# Nanobody design against 4957_t:CDS:1 from Glomeromycetes

Target sequence: MNPSTTLEFMKSCAESSAACINCAQNMRDEGCAQQCRTNAALADCAEKLIALNAPQAINVAQLTIESAKHCNEICCQHQNEHCQACSQAAKNLAESLTHYQTLIKGTH

Starting nanobody, numbered sequentially like the target: QVQLVESGGGLVQAGGSLRLSCAASGRTFGILFMGWFRQAPGKERDIVAAIFPRIGKTYYADSVKGRFTISRDNAKNTVYLQMNSLKPEDTAVYYCNADALGLGGNPFDDSWGQGTQVTVSS

This is the structural model for those sequences.
Amino acid sequence: MNPSTTLEFMKSCAESSAACINCAQNMRDEGCAQQCRTNAALADCAEKLIALNAPQAINVAQLTIESAKHCNEICCQHQNEHCQACSQAAKNLAESLTHYQTLIKGTH
Amino acid sequence: QVQLVESGGGLVQAGGSLRLSCAASGRTFGILFMGWFRQAPGKERDIVAAIFPRIGKTYYADSVKGRFTISRDNAKNTVYLQMNSLKPEDTAVYYCNADALGLGGNPFDDSWGQGTQVTVSS
Repeated sequence: MNPSTTLEFMKSCAESSAACINCAQNMRDEGCAQQCRTNAALADCAEKLIALNAPQAINVAQLTIESAKHCNEICCQHQNEHCQACSQAAKNLAESLTHYQTLIKGTH
Repeated sequence: QVQLVESGGGLVQAGGSLRLSCAASGRTFGILFMGWFRQAPGKERDIVAAIFPRIGKTYYADSVKGRFTISRDNAKNTVYLQMNSLKPEDTAVYYCNADALGLGGNPFDDSWGQGTQVTVSS
């Protein structure tokens, strides 16, 4: 896998994790906040495993994609800036990790 | 928004060394990525070295492995690139790049410095 492409996947993870933690700290909806914390934990794990080129990264990426899609759906319903940023970062992460899985399966 | 200032470029003979600095200033919740890129005349901008502070990982392009070292000052948002055993093909403008979580409504601040020239003569 191209090193520049690996860095892009890791950036998407870091952005979603940071945005979701910030969103969880600034919102009143505990259900949404808990989903944001869950997404951040999965994104952190995915970032680390992708950096290690660990075989487990494919499975964690799948869990993170599912979490990020749910996080995007919930957060886009809130109009404040923190939730909109979290929603966009989660959407970008789901797209990024879907591409990651395609590349990994296509290369070995 | 994060502002980046590069320094340390210059003219050096092949085999010599230079140390580049990139100081990040401005209000952020944190730096997610800092990296050095370079662009030679007529070429595209290429990654040289990077650090992901949250996970403590570094990256080097194959062409600079073993010769360049990226490091970060823990107390400052400053990144260094130690460049040893310089070759004429390392001649380029070197740019610092950072991705940061910003304050307010724009959460991501993908900033670039103005660049510093490195010229390696034979």

All structures and binding outcomes here are computed predictions, not experimental measurements.

## Trial 1: L32->I, F52->E, I55->R, D99->R

In the binder, L32 in CDR1 rests on target A14, E15 and A18. In CDR2, F52 covers target L7, M10 and K11, and I55 meets E47 and K48. CDR3's D99 lies against the like-charged target E15.

With all four swapped, the variant ranks worse than the starting design. It has no reliable placement on the target. Putting a charge against L7 and M10 may be costly, but no swap is isolated.

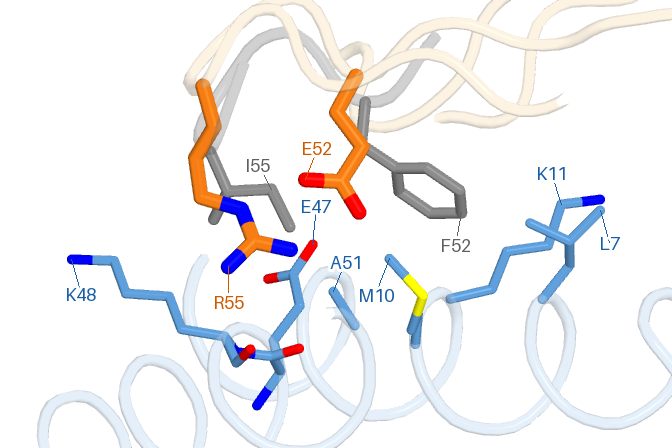
Binder swaps I55->R and F52->E, laid onto the earlier pose near target L7, M10, K11, E47 and K48, with old side chains gray, new ones orange and target residues blue. In every panel, a dashed line is a polar contact in that particular model; the text counts only contacts that most of the models share.

## Trial 2: F108->E

Binder F108 in CDR3 lies against target E15 and A89.

The predicted effect of glutamate is negative, and the starting design stays. The binding mode becomes uncertain. Losing the ring probably removes useful packing, and an acid near E15 may add repulsion.

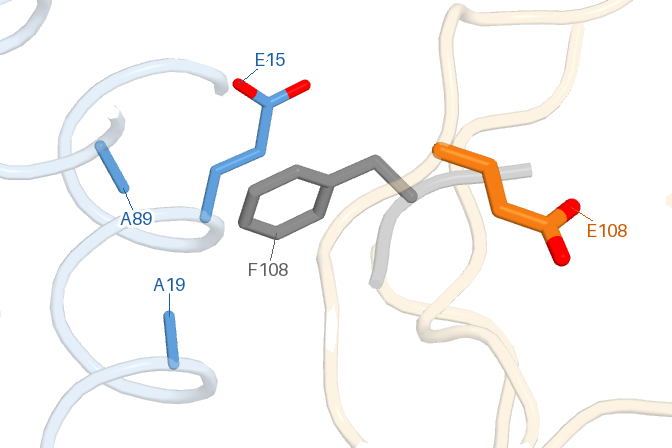
Binder F108->E with target E15, A19 and A89.

## Trial 3: T28->N, G30->R, R54->K, L101->F

Binder T28 and G30 in CDR1 have no lasting target contact. R54 in CDR2 touches target A14, hydrogen-bonds to S17 and forms salt bridges with D44 and E47. L101 in CDR3 rests on target A18.

The calculation favors this set, and all four swaps carry forward. N28 stays off the target and R30 grazes A18. K54 keeps only the S17 and D44 interactions, while F101 spreads over A18, A19 and N22. That wider coverage could explain the gain, though the swaps are not separated here.

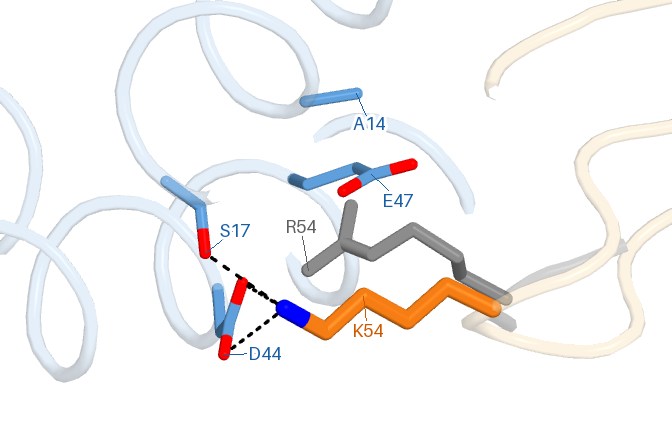
Binder R54->K with target A14, S17, D44 and E47.

## Trial 4: G105->N

In the best design so far, G105 in CDR3 makes no persistent contact with the target.

Asparagine ranks about the same, so glycine stays. N105 only brushes target E81, probably too lightly to matter.

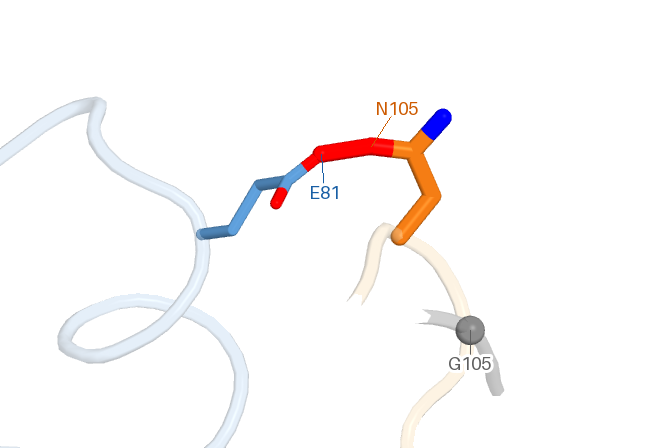
Binder G105->N near target E81, with the old binder laid onto the new pose.

## Trial 5: F108->L

Leucine replaces the binder ring that meets target E15 and A89, keeping the position nonpolar.

The variant ranks far worse and is dropped. It cannot be placed with confidence. Since leucine adds no charge, the size or flat shape of phenylalanine seems to matter beyond its hydrophobicity.

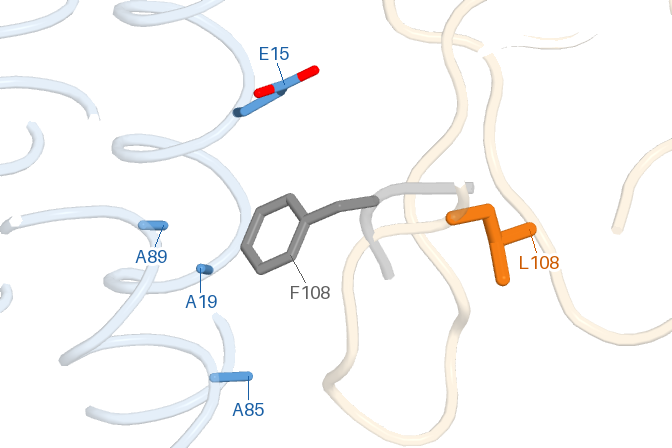
Binder F108->L with target E15, A19, A85 and A89.

## Trial 6: K57->Y

Binder K57 in CDR2 makes only glancing contact with target A51.

The predicted effect is large and positive, and Y57 joins the best design so far. Tyrosine settles against both A51 and M10 of the target. These nonpolar side chains offer lysine no charge partner, and an aromatic ring likely covers them better.

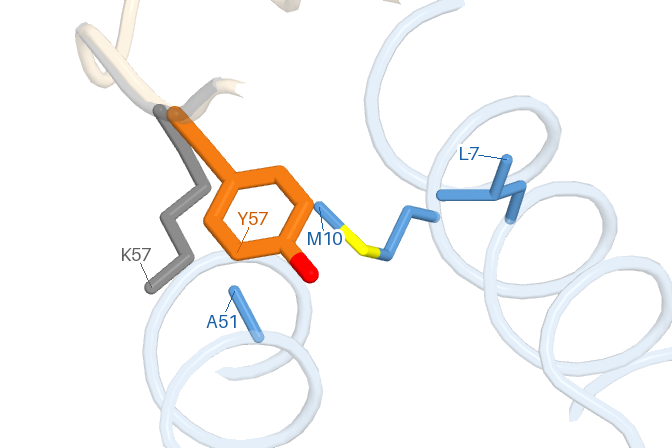
Binder K57->Y with target L7, M10 and A51.

## Trial 7: F52->Y, Y57->M, F101->L, L103->Y

Binder F52 covers target L7, M10 and K11, and Y57 meets M10 and A51. In CDR3, F101 spans target A18, A19 and N22, while L103 skims N22.

The combination is strongly disfavored, and none of it is kept. No dependable pose emerges. Removing rings from both CDR2 and CDR3 may weaken separate patches at once, but the individual costs are unknown.

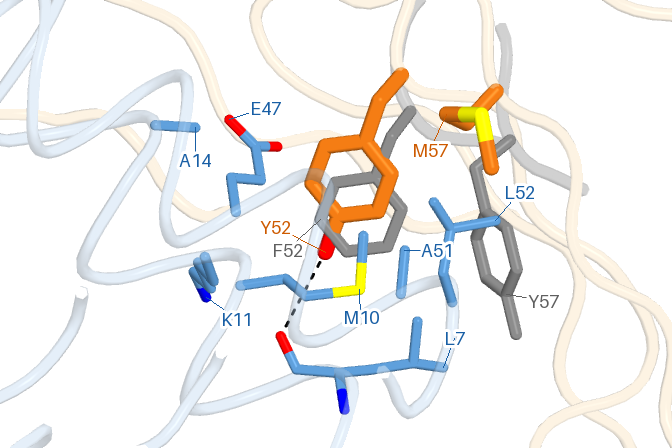
Binder F52->Y and Y57->M with target L7, M10, K11, A14, E47, A51 and L52.

## Trial 8: L32->Y

Binder L32 sits against target A14, E15 and A18, along one helix.

Tyrosine ranks far worse, so leucine remains. The variant's position on the target is unresolved. The short alanines probably let the helix approach closely, leaving too little room for a long ring.

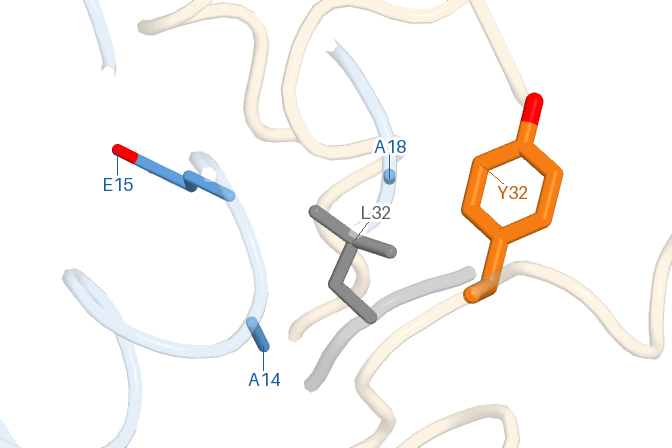
Binder L32->Y with target A14, E15 and A18.

## Trial 9: P107->R

Binder P107 in CDR3 rests on target A85.

The swap ranks better and carries forward. R107 itself has no stable target contact, but its neighbors gain some: binder L103 now lies against target N22 and hydrogen-bonds to it through the backbone, and binder N106 also hydrogen-bonds to N22. The benefit therefore looks indirect, perhaps because removing proline lets the loop settle differently.

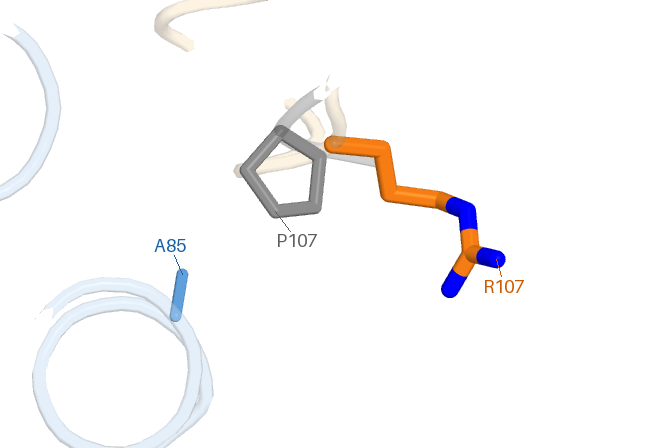
Binder P107->R with target A85.

## Trial 10: F101->M

Binder F101 lies across target A18, A19 and N22. Methionine is also hydrophobic, but slimmer and more flexible.

The predicted effect is strongly negative, and F101 stays. M101 touches target E15, A18 and A19 but misses N22. Binder L103 loses its packing on N22, and N106 loses its N22 hydrogen bond and E81 contact. New contacts, from binder I47 to target L7 and a salt bridge from R107 to target E15, do not compensate. The ring may brace the loop around N22.

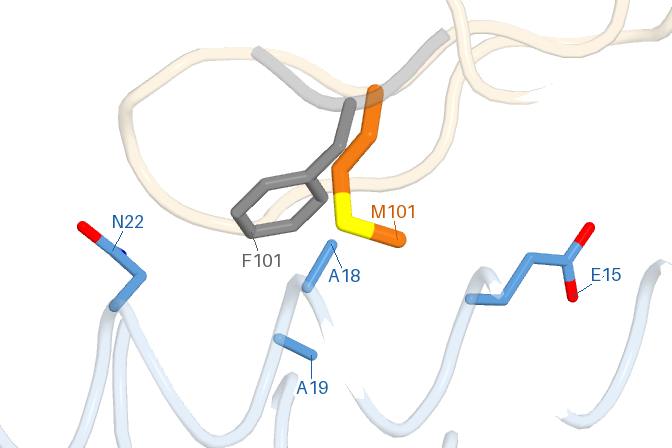
Binder F101->M with target E15, A18, A19 and N22.

## Trial 11: L32->Y, F33->Y, F52->Y, Y59->W

All four swaps enlarge binder side chains. L32 meets target A14, E15 and A18; its neighbor F33 meets K11; F52 covers L7, M10 and K11; and Y59 in CDR2 touches P3 and L7.

The calculation strongly disfavors the set, which is discarded. There is no trustworthy pose to inspect. L32->Y was very costly alone and could account for this result, so little can be said about the other swaps.

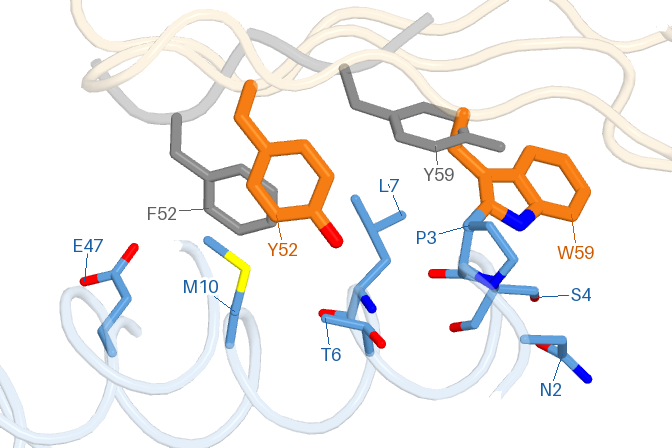
Binder F52->Y and Y59->W with target N2, P3, S4, T6, L7, M10 and E47.

## Trial 12: F52->M

Binder F52 presents its ring to target L7, M10 and K11.

Methionine ranks worse and is not adopted. M52 reaches the same residues, and binder Y57 even gains contact with target L7, so the contacts do not explain the loss. A rigid ring may simply fit this surface more snugly.

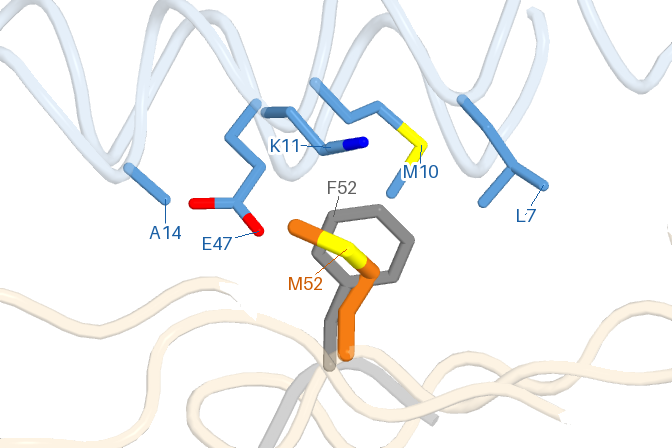
Binder F52->M with target L7, M10, K11, A14 and E47.

## Trial 13: L103->Y

Binder L103 leans on target N22 and hydrogen-bonds to it through the backbone.

The predicted effect is neutral, and leucine is retained. Y103 still lies against N22 but lacks the hydrogen bond. This position appears to tolerate a larger side chain without gaining from it.

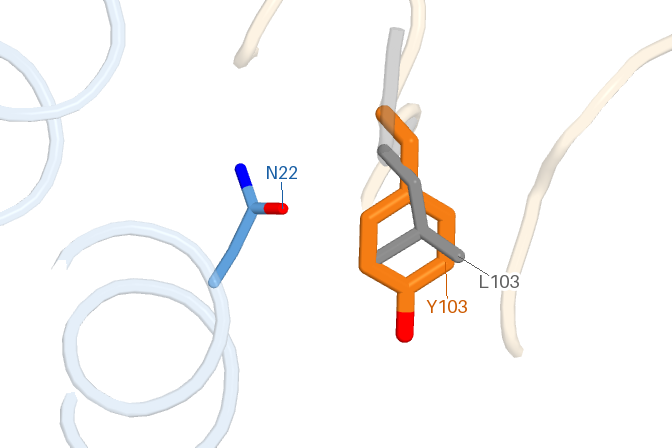
Binder L103->Y with target N22.

## Trial 14: F101->V

Short, branched valine replaces the binder ring spanning target A18, A19 and N22.

It ranks far worse than the best design so far and is set aside. V101 just grazes A18. Binder L32 loses target A18, and L103 loses its hold on N22. Binder G104 gains a backbone hydrogen bond to N22, and R107 meets target E15 in a salt bridge. Valine seems too short to cover the patch, and the rearranged loop does not make up for it.

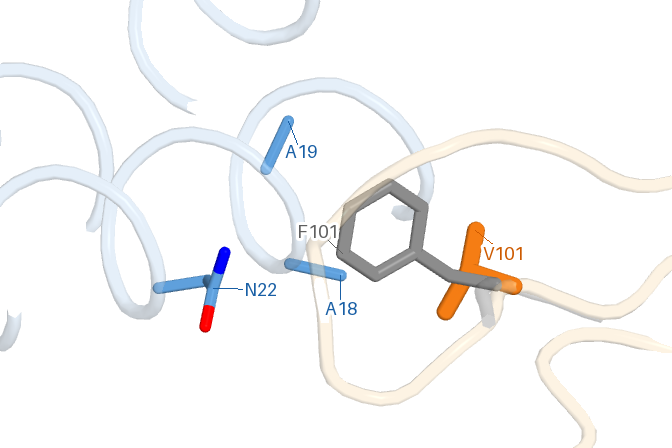
Binder F101->V with target A18, A19 and N22.

## Trial 15: L32->I, N97->D, D99->R, N106->I

Binder L32 contacts target A14, E15 and A18. In CDR3, N97 brushes target K11, D99 sits against E15, and N106 hydrogen-bonds to N22 while touching E81 and H82.

The set is disfavored and is not carried forward. I32 loses A18, D97 still only brushes K11, and I106 keeps just a faint touch on E81. R99 forms a salt bridge with E15 but lies near the like-charged K11. Binder R107 also pairs with E15, while F108 loses E15 and A89 and L103 stops packing against N22. The lost contacts may outweigh the new charge pairs, though no single swap can be blamed.

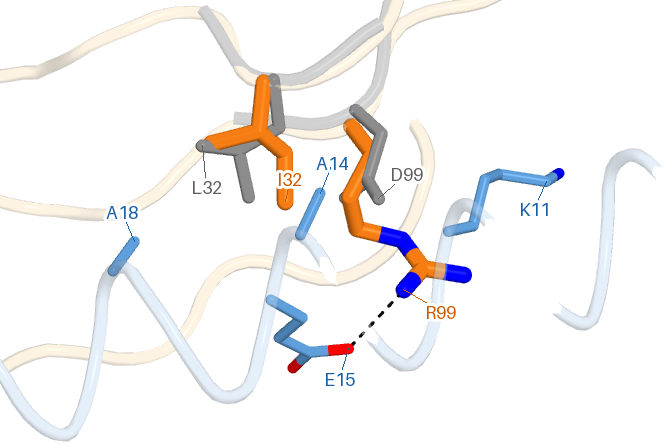
Binder L32->I and D99->R with target K11, A14, E15 and A18.

## Trial 16: F108->N

Binder F108, lying against target E15 and A89, becomes a small, neutral, polar residue.

The predicted effect is negative, so phenylalanine stays. N108 makes no lasting target contact. Binder L103 loses its packing on target N22, and N106 loses its N22 hydrogen bond and E81 contact. Together with the glutamate and leucine results, this suggests that the ring helps anchor CDR3.

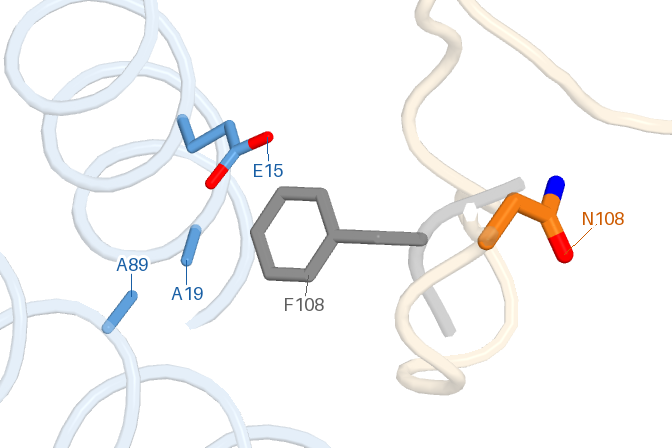
Binder F108->N with target E15, A19 and A89.

## Trial 17: F101->T

Threonine puts a short side chain with a hydroxyl where binder F101 covers target A18, A19 and N22.

The variant ranks far worse and is dropped. T101 hardly reaches A18. Binder L103 and N106 lose the same contacts as with methionine, while G104 gains a backbone hydrogen bond to target N22 and R107 a salt bridge to E15. Methionine, valine and threonine differ in chemistry, so the missing ring is the likely common cause.

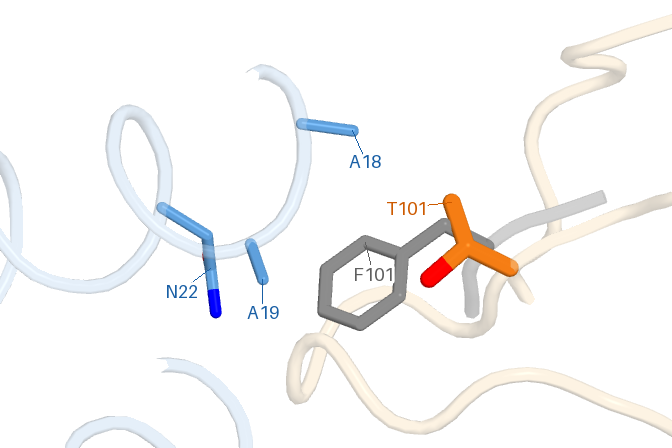
Binder F101->T with target A18, A19 and N22.

## The final design and what this target wants

The best design overall comes from trial 9 and carries T28->N, G30->R, R54->K, K57->Y, L101->F and P107->R. It ranks far better than the start, with a confidently predicted interface.

Final sequence: QVQLVESGGGLVQAGGSLRLSCAASGRNFRILFMGWFRQAPGKERDIVAAIFPKIGYTYYADSVKGRFTISRDNAKNTVYLQMNSLKPEDTAVYYCNADAFGLGGNRFDDSWGQGTQVTVSS

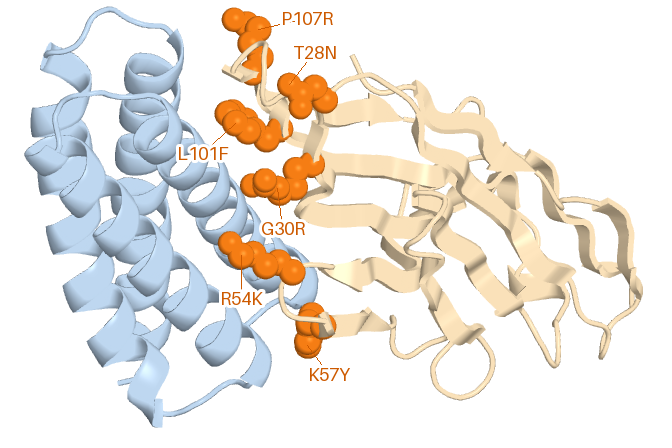
The whole final complex, with the target pale blue, the binder pale orange and side chains that differ from the start as orange spheres.

The predictions favor aromatic rings laid across the target's helices. Binder F101 over target A18, A19 and N22 and binder F108 against E15 and A89 have the strongest support, since every replacement ranks worse. On the CDR2 side, binder Y57 is favored over lysine at target M10 and A51, and F52 over methionine at L7, M10 and K11. At binder position 32, against target A14, E15 and A18, compact leucine is favored over tyrosine.

Polar contacts complete the modelled interface. Binder K54 engages target S17 and D44, though its value is not isolated. Binder L103 and N106 hydrogen-bond to target N22 once arginine replaces proline at 107, while the swaps tried at 103 and 105 make little difference.

The predictions disfavor giving up the rings at 52, 101 and 108, adding a ring at 32, and trading packing for charge pairs: every variant that gains a salt bridge to target E15 also loses other contacts and ranks worse.